Biochemist: The target is a bacterial polymerase nucleotidyl transferase domain-containing protein.

Target sequence: MKSQVELENKLKALKPSLVAKFYVDKIGYFGSFVRNEQTENSDIDIIVSFNKPLGWAFFELQELLESELNRKVDLVSVKALKEQLKDIILKEVKYV

Starting minibinder: MTEYERRYRLLRRYLERKYDRVQRRHGPGKSFREVILNTFDELRDHVGPDDIADMVFEIFPELL

Co-folded model of the target and the binder:
């Protein structure tokens, strides 16, 4: 996974299965990939919202995303964002 | 493998990934305790506090 375009296309391809298996409402990315500042070792910052709480499946989703994107993923739930970070992250996030 | 052991492994992997990511992005000065406590707040909507608190302290007893 090297580029913003590659990440965006892969997330778009994955989204239907994530909706079905993990009750994903919105999924997007932010951080270095949205700013085109990523390096070969950059993590992918993924933000997600859900139609209902996942329970322990939340951790399985992170493992799945790392496997499918072939990179380390920092998975963040929209609901868990601290208020002071919401403005920063939500201004730059790109949802697929 | 028991359900407890599966959940322990999942949580441990998640916390280790969070910690490693913070150290790589911000250097080794970021407090491990701070990362773990923020992770508690992040996860509470998905997993109840009673379901993860004991495991987090078992994985990282220095938080007690």
């Amino acid at each position: 996974m090297k580029s913003q375009v590659e990440l965006e296309n892969k997330l778009k391809a994955l989204k239907p299965s994530l909706v079905a298996k993990f009750y994903v409402d919105k999924i997007g990315y932010f951080g270095s990939f949205v700013r085109n500042e990523q390096t070969e070792n950059s993590d992918i910052d993924i933000i997600v919202s859900f139609n209902k709480p996942l329970g322990w499946a939340f951790f399985e989703l992170q493992e799945l995303l790392e496997s499918e994107l072939n990179r380390k993923v920092d998975l963040v739930s929209v609901k868990a964002l601290k208020e002071q970070l919401k403005d920063i992250i939500l201004k730059e996030v790109k949802y697929v | 493998m028991t359900e407890y052991e599966r959940r322990y492994r999942l949580l441990r992997r998640y916390l280790e990934r969070k910690y490693d990511r913070v150290q790589r992005r911000h250097g080794p000065g970021k407090s491990f305790r701070e990362v773990i406590l923020n992770t508690f707040d992040e996860l509470r909507d998905h997993v109840g506090p009673d379901d993860i608190a004991d495991m987090v302290f078992e994985i990282f007893p220095e938080l007690l």

Structural biologist: Every structure and binding outcome here is a prediction from a modeled interface, not a measurement.

Biochemist: What does H46Q do in the binder's loop?

Structural biologist: It comes out ahead in the prediction and becomes the reference. Histidine lies against target F50 and F58, with a backbone hydrogen bond to G55. Glutamine keeps F58 and bonds to the backbones of both L54 and G55, which may anchor the loop better.

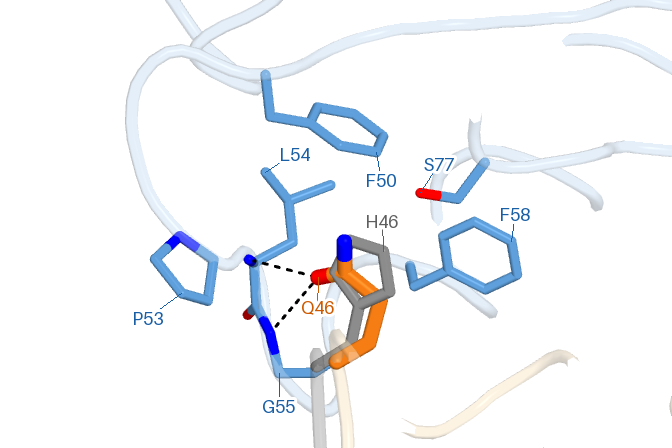
H46Q, with the old side chain gray, the new one orange, and target residues including L54, G55 and F58 blue. In every panel, a dashed line is a polar contact in that particular model; a bond that most other predictions lack is treated as absent in the text.

Biochemist: And R24M+R25L in helix 1?

Structural biologist: This mutant falls behind. The arginines form salt bridges with target D43, D45 and D74, while neither replacement holds a lasting contact. Losing charge pairing probably hurts, though the two effects can't be separated.

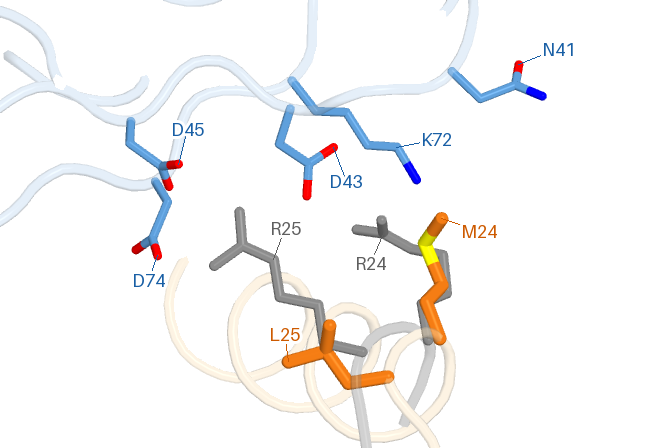
R24M+R25L near target D43, D45 and D74.

Biochemist: What about R21E, on the same helix?

Structural biologist: The prediction puts it behind. Binder R21 pairs with target D43 and D74 and hydrogen-bonds to the V73 backbone. Glutamate gives up those bonds and sets a negative charge beside D74, where repulsion is likely.

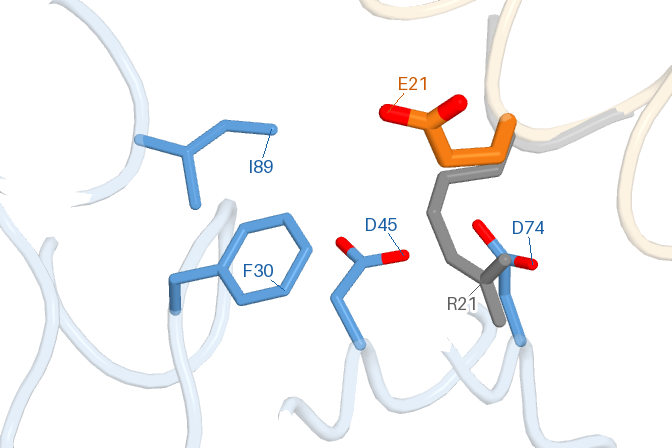
R21E, with the old binder overlaid on the new pose, near target D45 and D74.

Biochemist: How does R6Y fare, early in helix 1?

Structural biologist: It comes out about level, so R6 stays. A salt bridge to target E60 becomes a hydrogen bond and packing with the same residue, apparently an even trade.

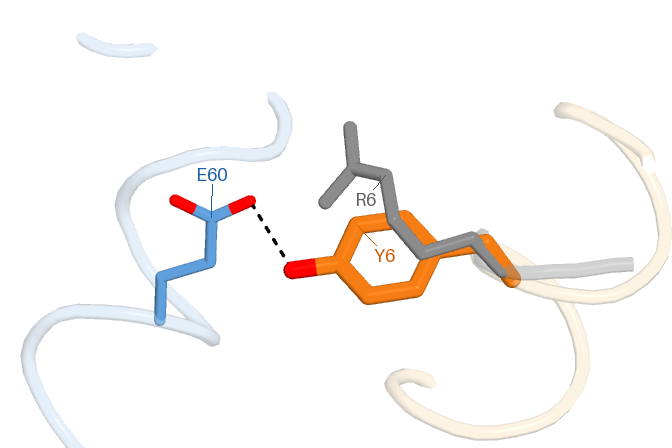
R6Y beside target E60.

Biochemist: What happens with R21Y?

Structural biologist: It lands behind the reference. Tyrosine rests against target D45 and D74 and hydrogen-bonds to the former, but a neutral ring cannot form arginine's salt bridges. Farther away, binder Q46 loses its bond to target L54.

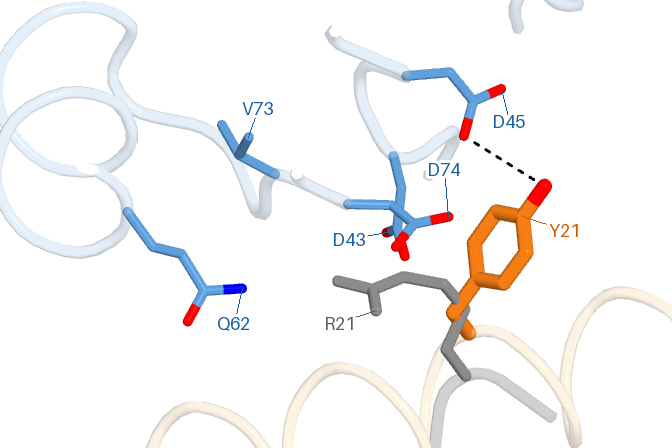
R21Y among target D43, D45 and D74.

Biochemist: And R44K in the binder's loop?

Structural biologist: The prediction is essentially unchanged, and R44 remains. Neither side chain engages the target steadily in this design, and the charge is preserved.

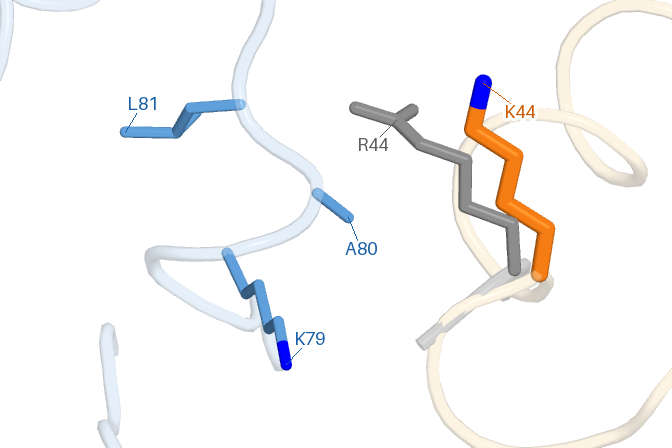
R44K near target K79, A80 and L81.

Biochemist: What of R13V+L43Q, in helices 1 and 2?

Structural biologist: Together they come out behind. Valine loses the salt bridges to target E63 and E66. Glutamine still meets target F58 and F59, but brings a polar amide to a greasy surface. Either mutation could be responsible.

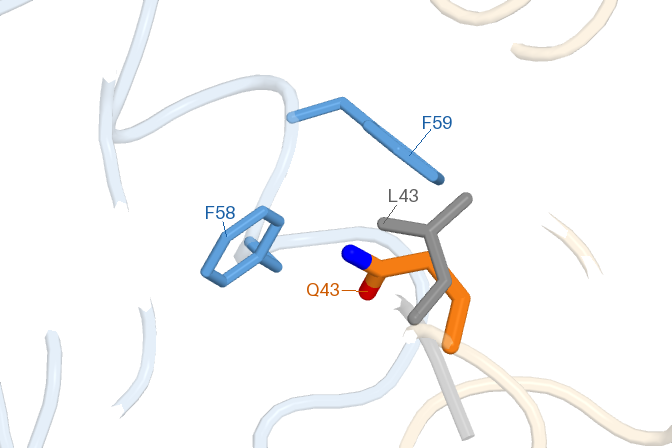
L43Q against target F58 and F59.

Biochemist: How about Y14V, midway along helix 1?

Structural biologist: It falls far behind in the prediction. Tyrosine nestles against target F58, F59 and Q62, and with valine the binder cannot be placed reliably. Valine may be too short to fill that space, but there are no trustworthy new contacts to examine.

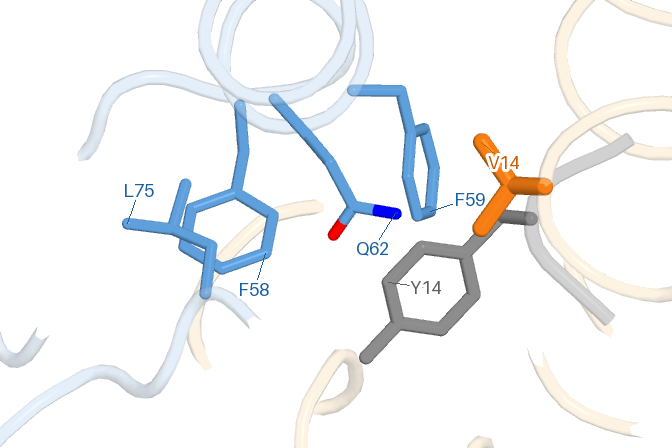
Y14V with target F58, F59 and Q62.

Biochemist: And D41Y+R44L, in helix 2 and the loop?

Structural biologist: The pair ends up behind. Position 41 only brushes target A80 and K82 either way, and position 44 stays unengaged, so local contacts don't explain it. Elsewhere, binder R21 loses its bridge to target D43 and binder Q46 its bond to target L54, which may contribute.

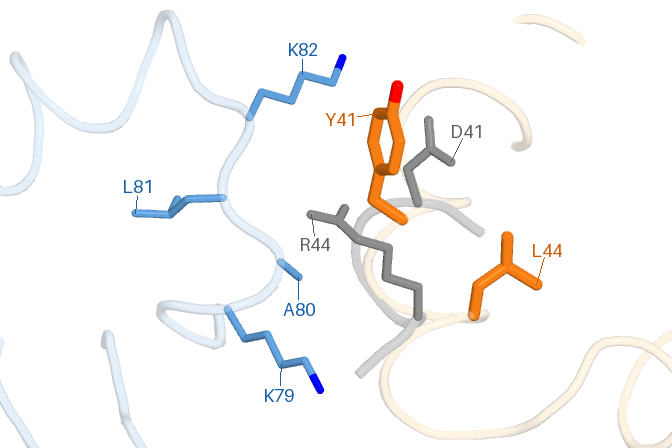
D41Y+R44L near target K79, A80, L81 and K82.

Biochemist: What does R21G do?

Structural biologist: It roughly ties and isn't adopted. Glycine loses arginine's bonds and only grazes target D74, but binder R17 now settles against target V73 and D74, perhaps compensating. This suggests that glutamate and tyrosine suffer from the charge or bulk they introduce, more than from arginine's absence.

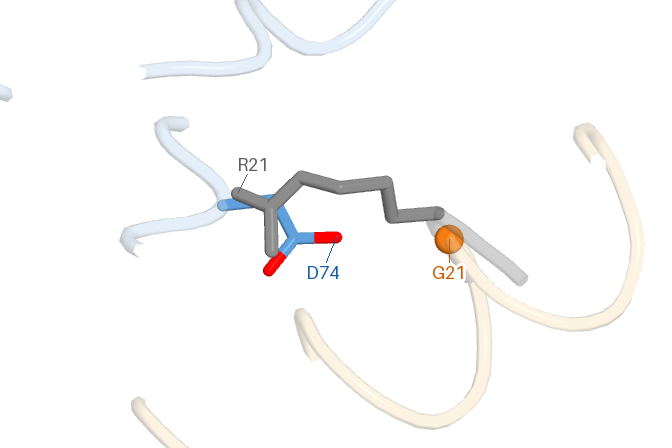
R21G, with the old binder overlaid on the new pose, beside target D74.

Biochemist: What about L43V in helix 2?

Structural biologist: It comes out ahead and joins H46Q in the reference. Valine meets target F58 and F59 just as leucine does, while binder Y14 loses touch with F58. A smaller hydrophobic group may fit more comfortably, though the contacts show no clear cause.

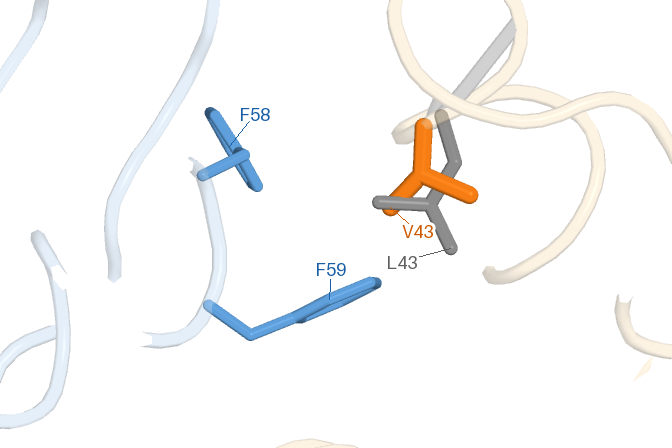
L43V against target F58 and F59.

Biochemist: How does R13L+R44K compare?

Structural biologist: It is about even, so the reference stands. Leucine gives up the salt bridges to target E63 and E66 but lies against both, possibly offsetting the loss. Binder R44 now touches target A80 and bonds to its backbone, contacts that lysine drops.

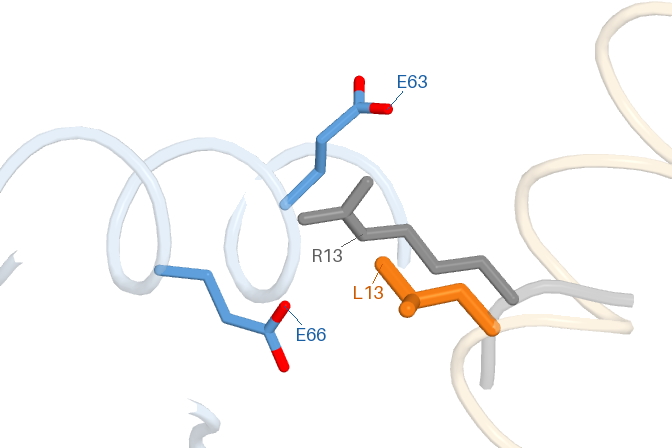
R13L beside target E63 and E66.

Biochemist: And K18W in helix 1?

Structural biologist: The prediction places it far behind. A salt bridge to target D74 gives way to packing against V76, and several other contacts rearrange. A bulky, uncharged ring probably suits this acidic edge poorly.

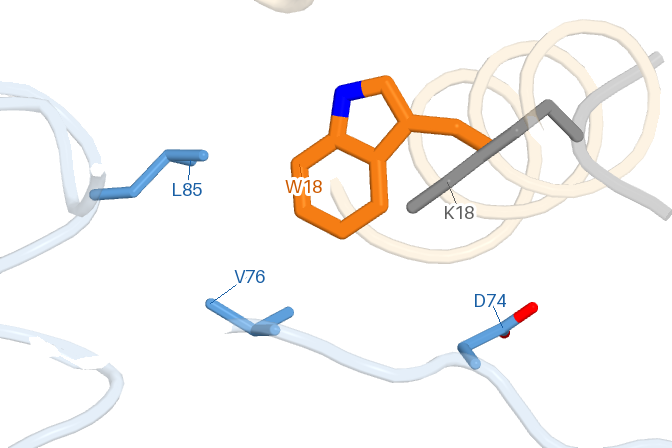
K18W near target D74, V76 and L85.

Biochemist: What happens with E42W in helix 2?

Structural biologist: This mutant comes out behind. Glutamate hardly reaches target A80, whereas tryptophan covers F58, S77 and A80. Binder R44 loses its hold on A80, however, so the ring may displace more useful contacts than it adds.

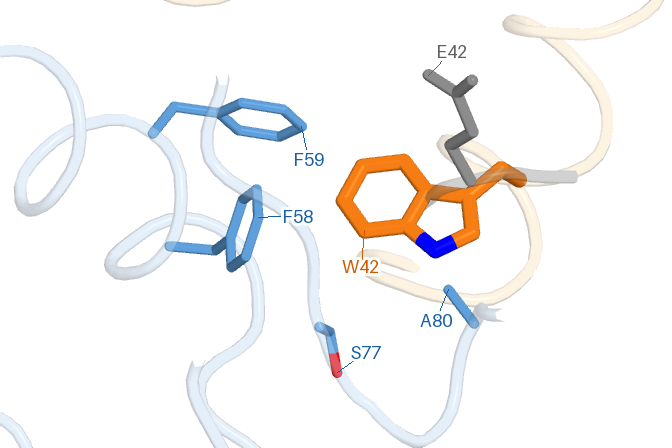
E42W among target F58, S77 and A80.

Biochemist: How about Q46T in the loop?

Structural biologist: It trails the reference. Threonine touches target F58 and S77 but lacks glutamine's hydrogen bonds to the L54 and G55 backbones, probably because it is too short to reach them.

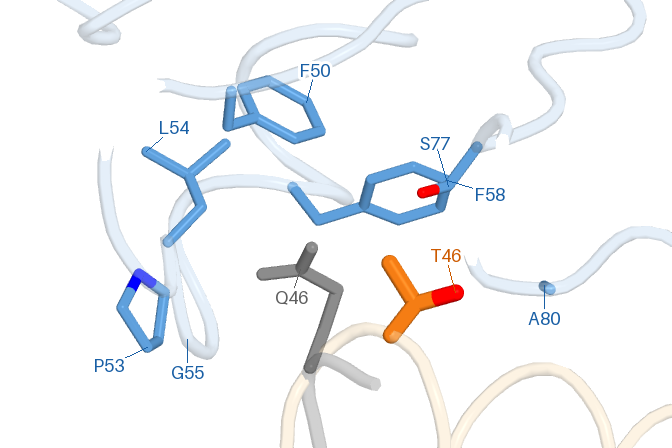
Q46T with target L54, G55, F58 and S77.

Biochemist: And E42R+V47I, in helix 2 and the loop?

Structural biologist: These come out far ahead in the prediction, and both enter the reference. Where glutamate only skims target A80, arginine forms a salt bridge with D74 and leans on V76. Isoleucine keeps valine's contacts with target G55, W56 and F59, perhaps filling the space more fully. Binder R44 also gains a bond to the target's L81 backbone. Neither mutation appears alone, so the credit can't be divided.

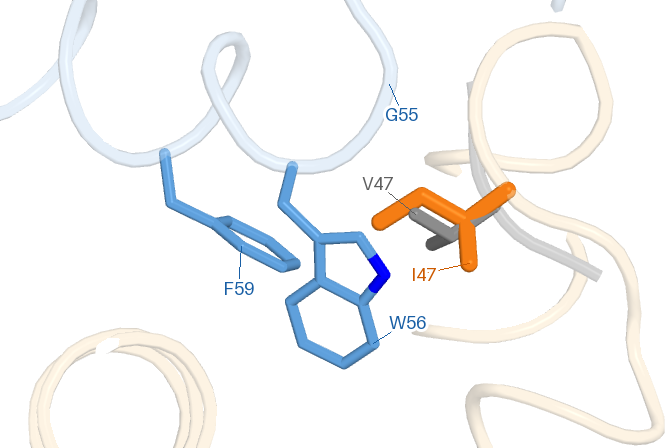
V47I against target G55, W56 and F59.

Biochemist: What does Y14F do?

Structural biologist: It drops far behind. Phenylalanine touches target F59 and Q62 as tyrosine does, though binder R13 loses its bridge to target E66 and binder I52 leaves target W56. The hydroxyl seems to matter, but the local contacts don't reveal why.

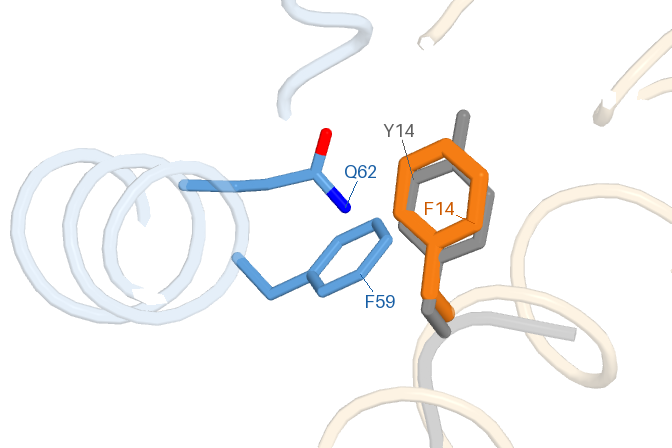
Y14F beside target F59 and Q62.

Biochemist: And D45Y in the binder's loop?

Structural biologist: The prediction leaves it far behind. Aspartate hydrogen-bonds to target S77 and rests against K79, while tyrosine finds no stable partner. Binder D20 and R25 also lose bridges to target K72 and D74, respectively, suggesting a disturbance beyond the loop.

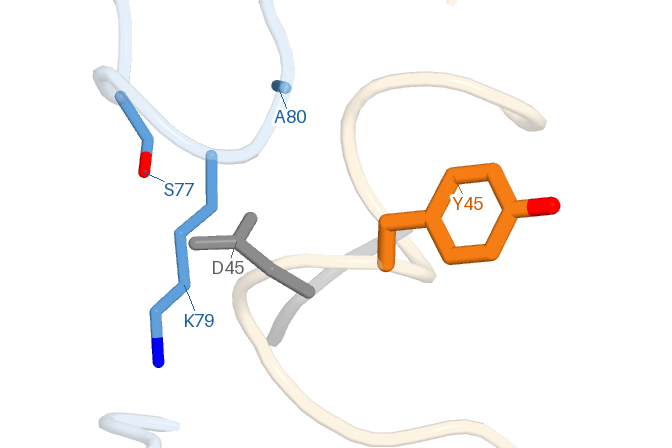
D45Y near target S77, K79 and A80.

Biochemist: Which design is best overall?

Structural biologist: The one carrying E42R+L43V+H46Q+V47I, which comes out far ahead of the start in the prediction, with a confidently modeled interface.

Final sequence: MTEYERRYRLLRRYLERKYDRVQRRHGPGKSFREVILNTFDRVRDQIGPDDIADMVFEIFPELL

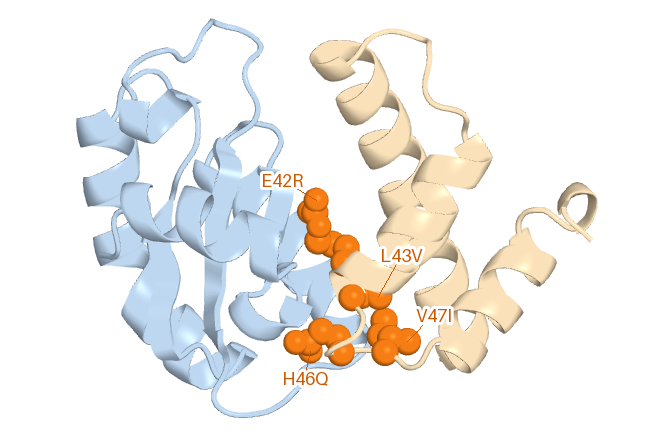
The final complex, with the target pale blue, the binder pale orange, and side chains that differ from the start as orange spheres.

Biochemist: What does this target want from a binder?

Structural biologist: The predictions favor hydrophobic cover for target W56, F58 and F59, supplied by binder L10, L11, V43, I47, I52 and M55, with tyrosine specifically at 14. Around that patch they favor positive charge: binder R6, R9, R13 and R17 face target E60, E63 and E66, while binder R21, R24, R25 and R42 face target D43, D45 and D74. Some of those arginines are replaceable, as at 6, 13 and 21. In the binder's loop, they favor glutamine at 46 to reach the target backbone and aspartate at 45 to bond with target S77.

They disfavor negative charge at binder position 21, removing both charges at 24 and 25, valine or phenylalanine at 14, and large aromatic rings at 18, 21, 42 or 45, even where a ring adds packing.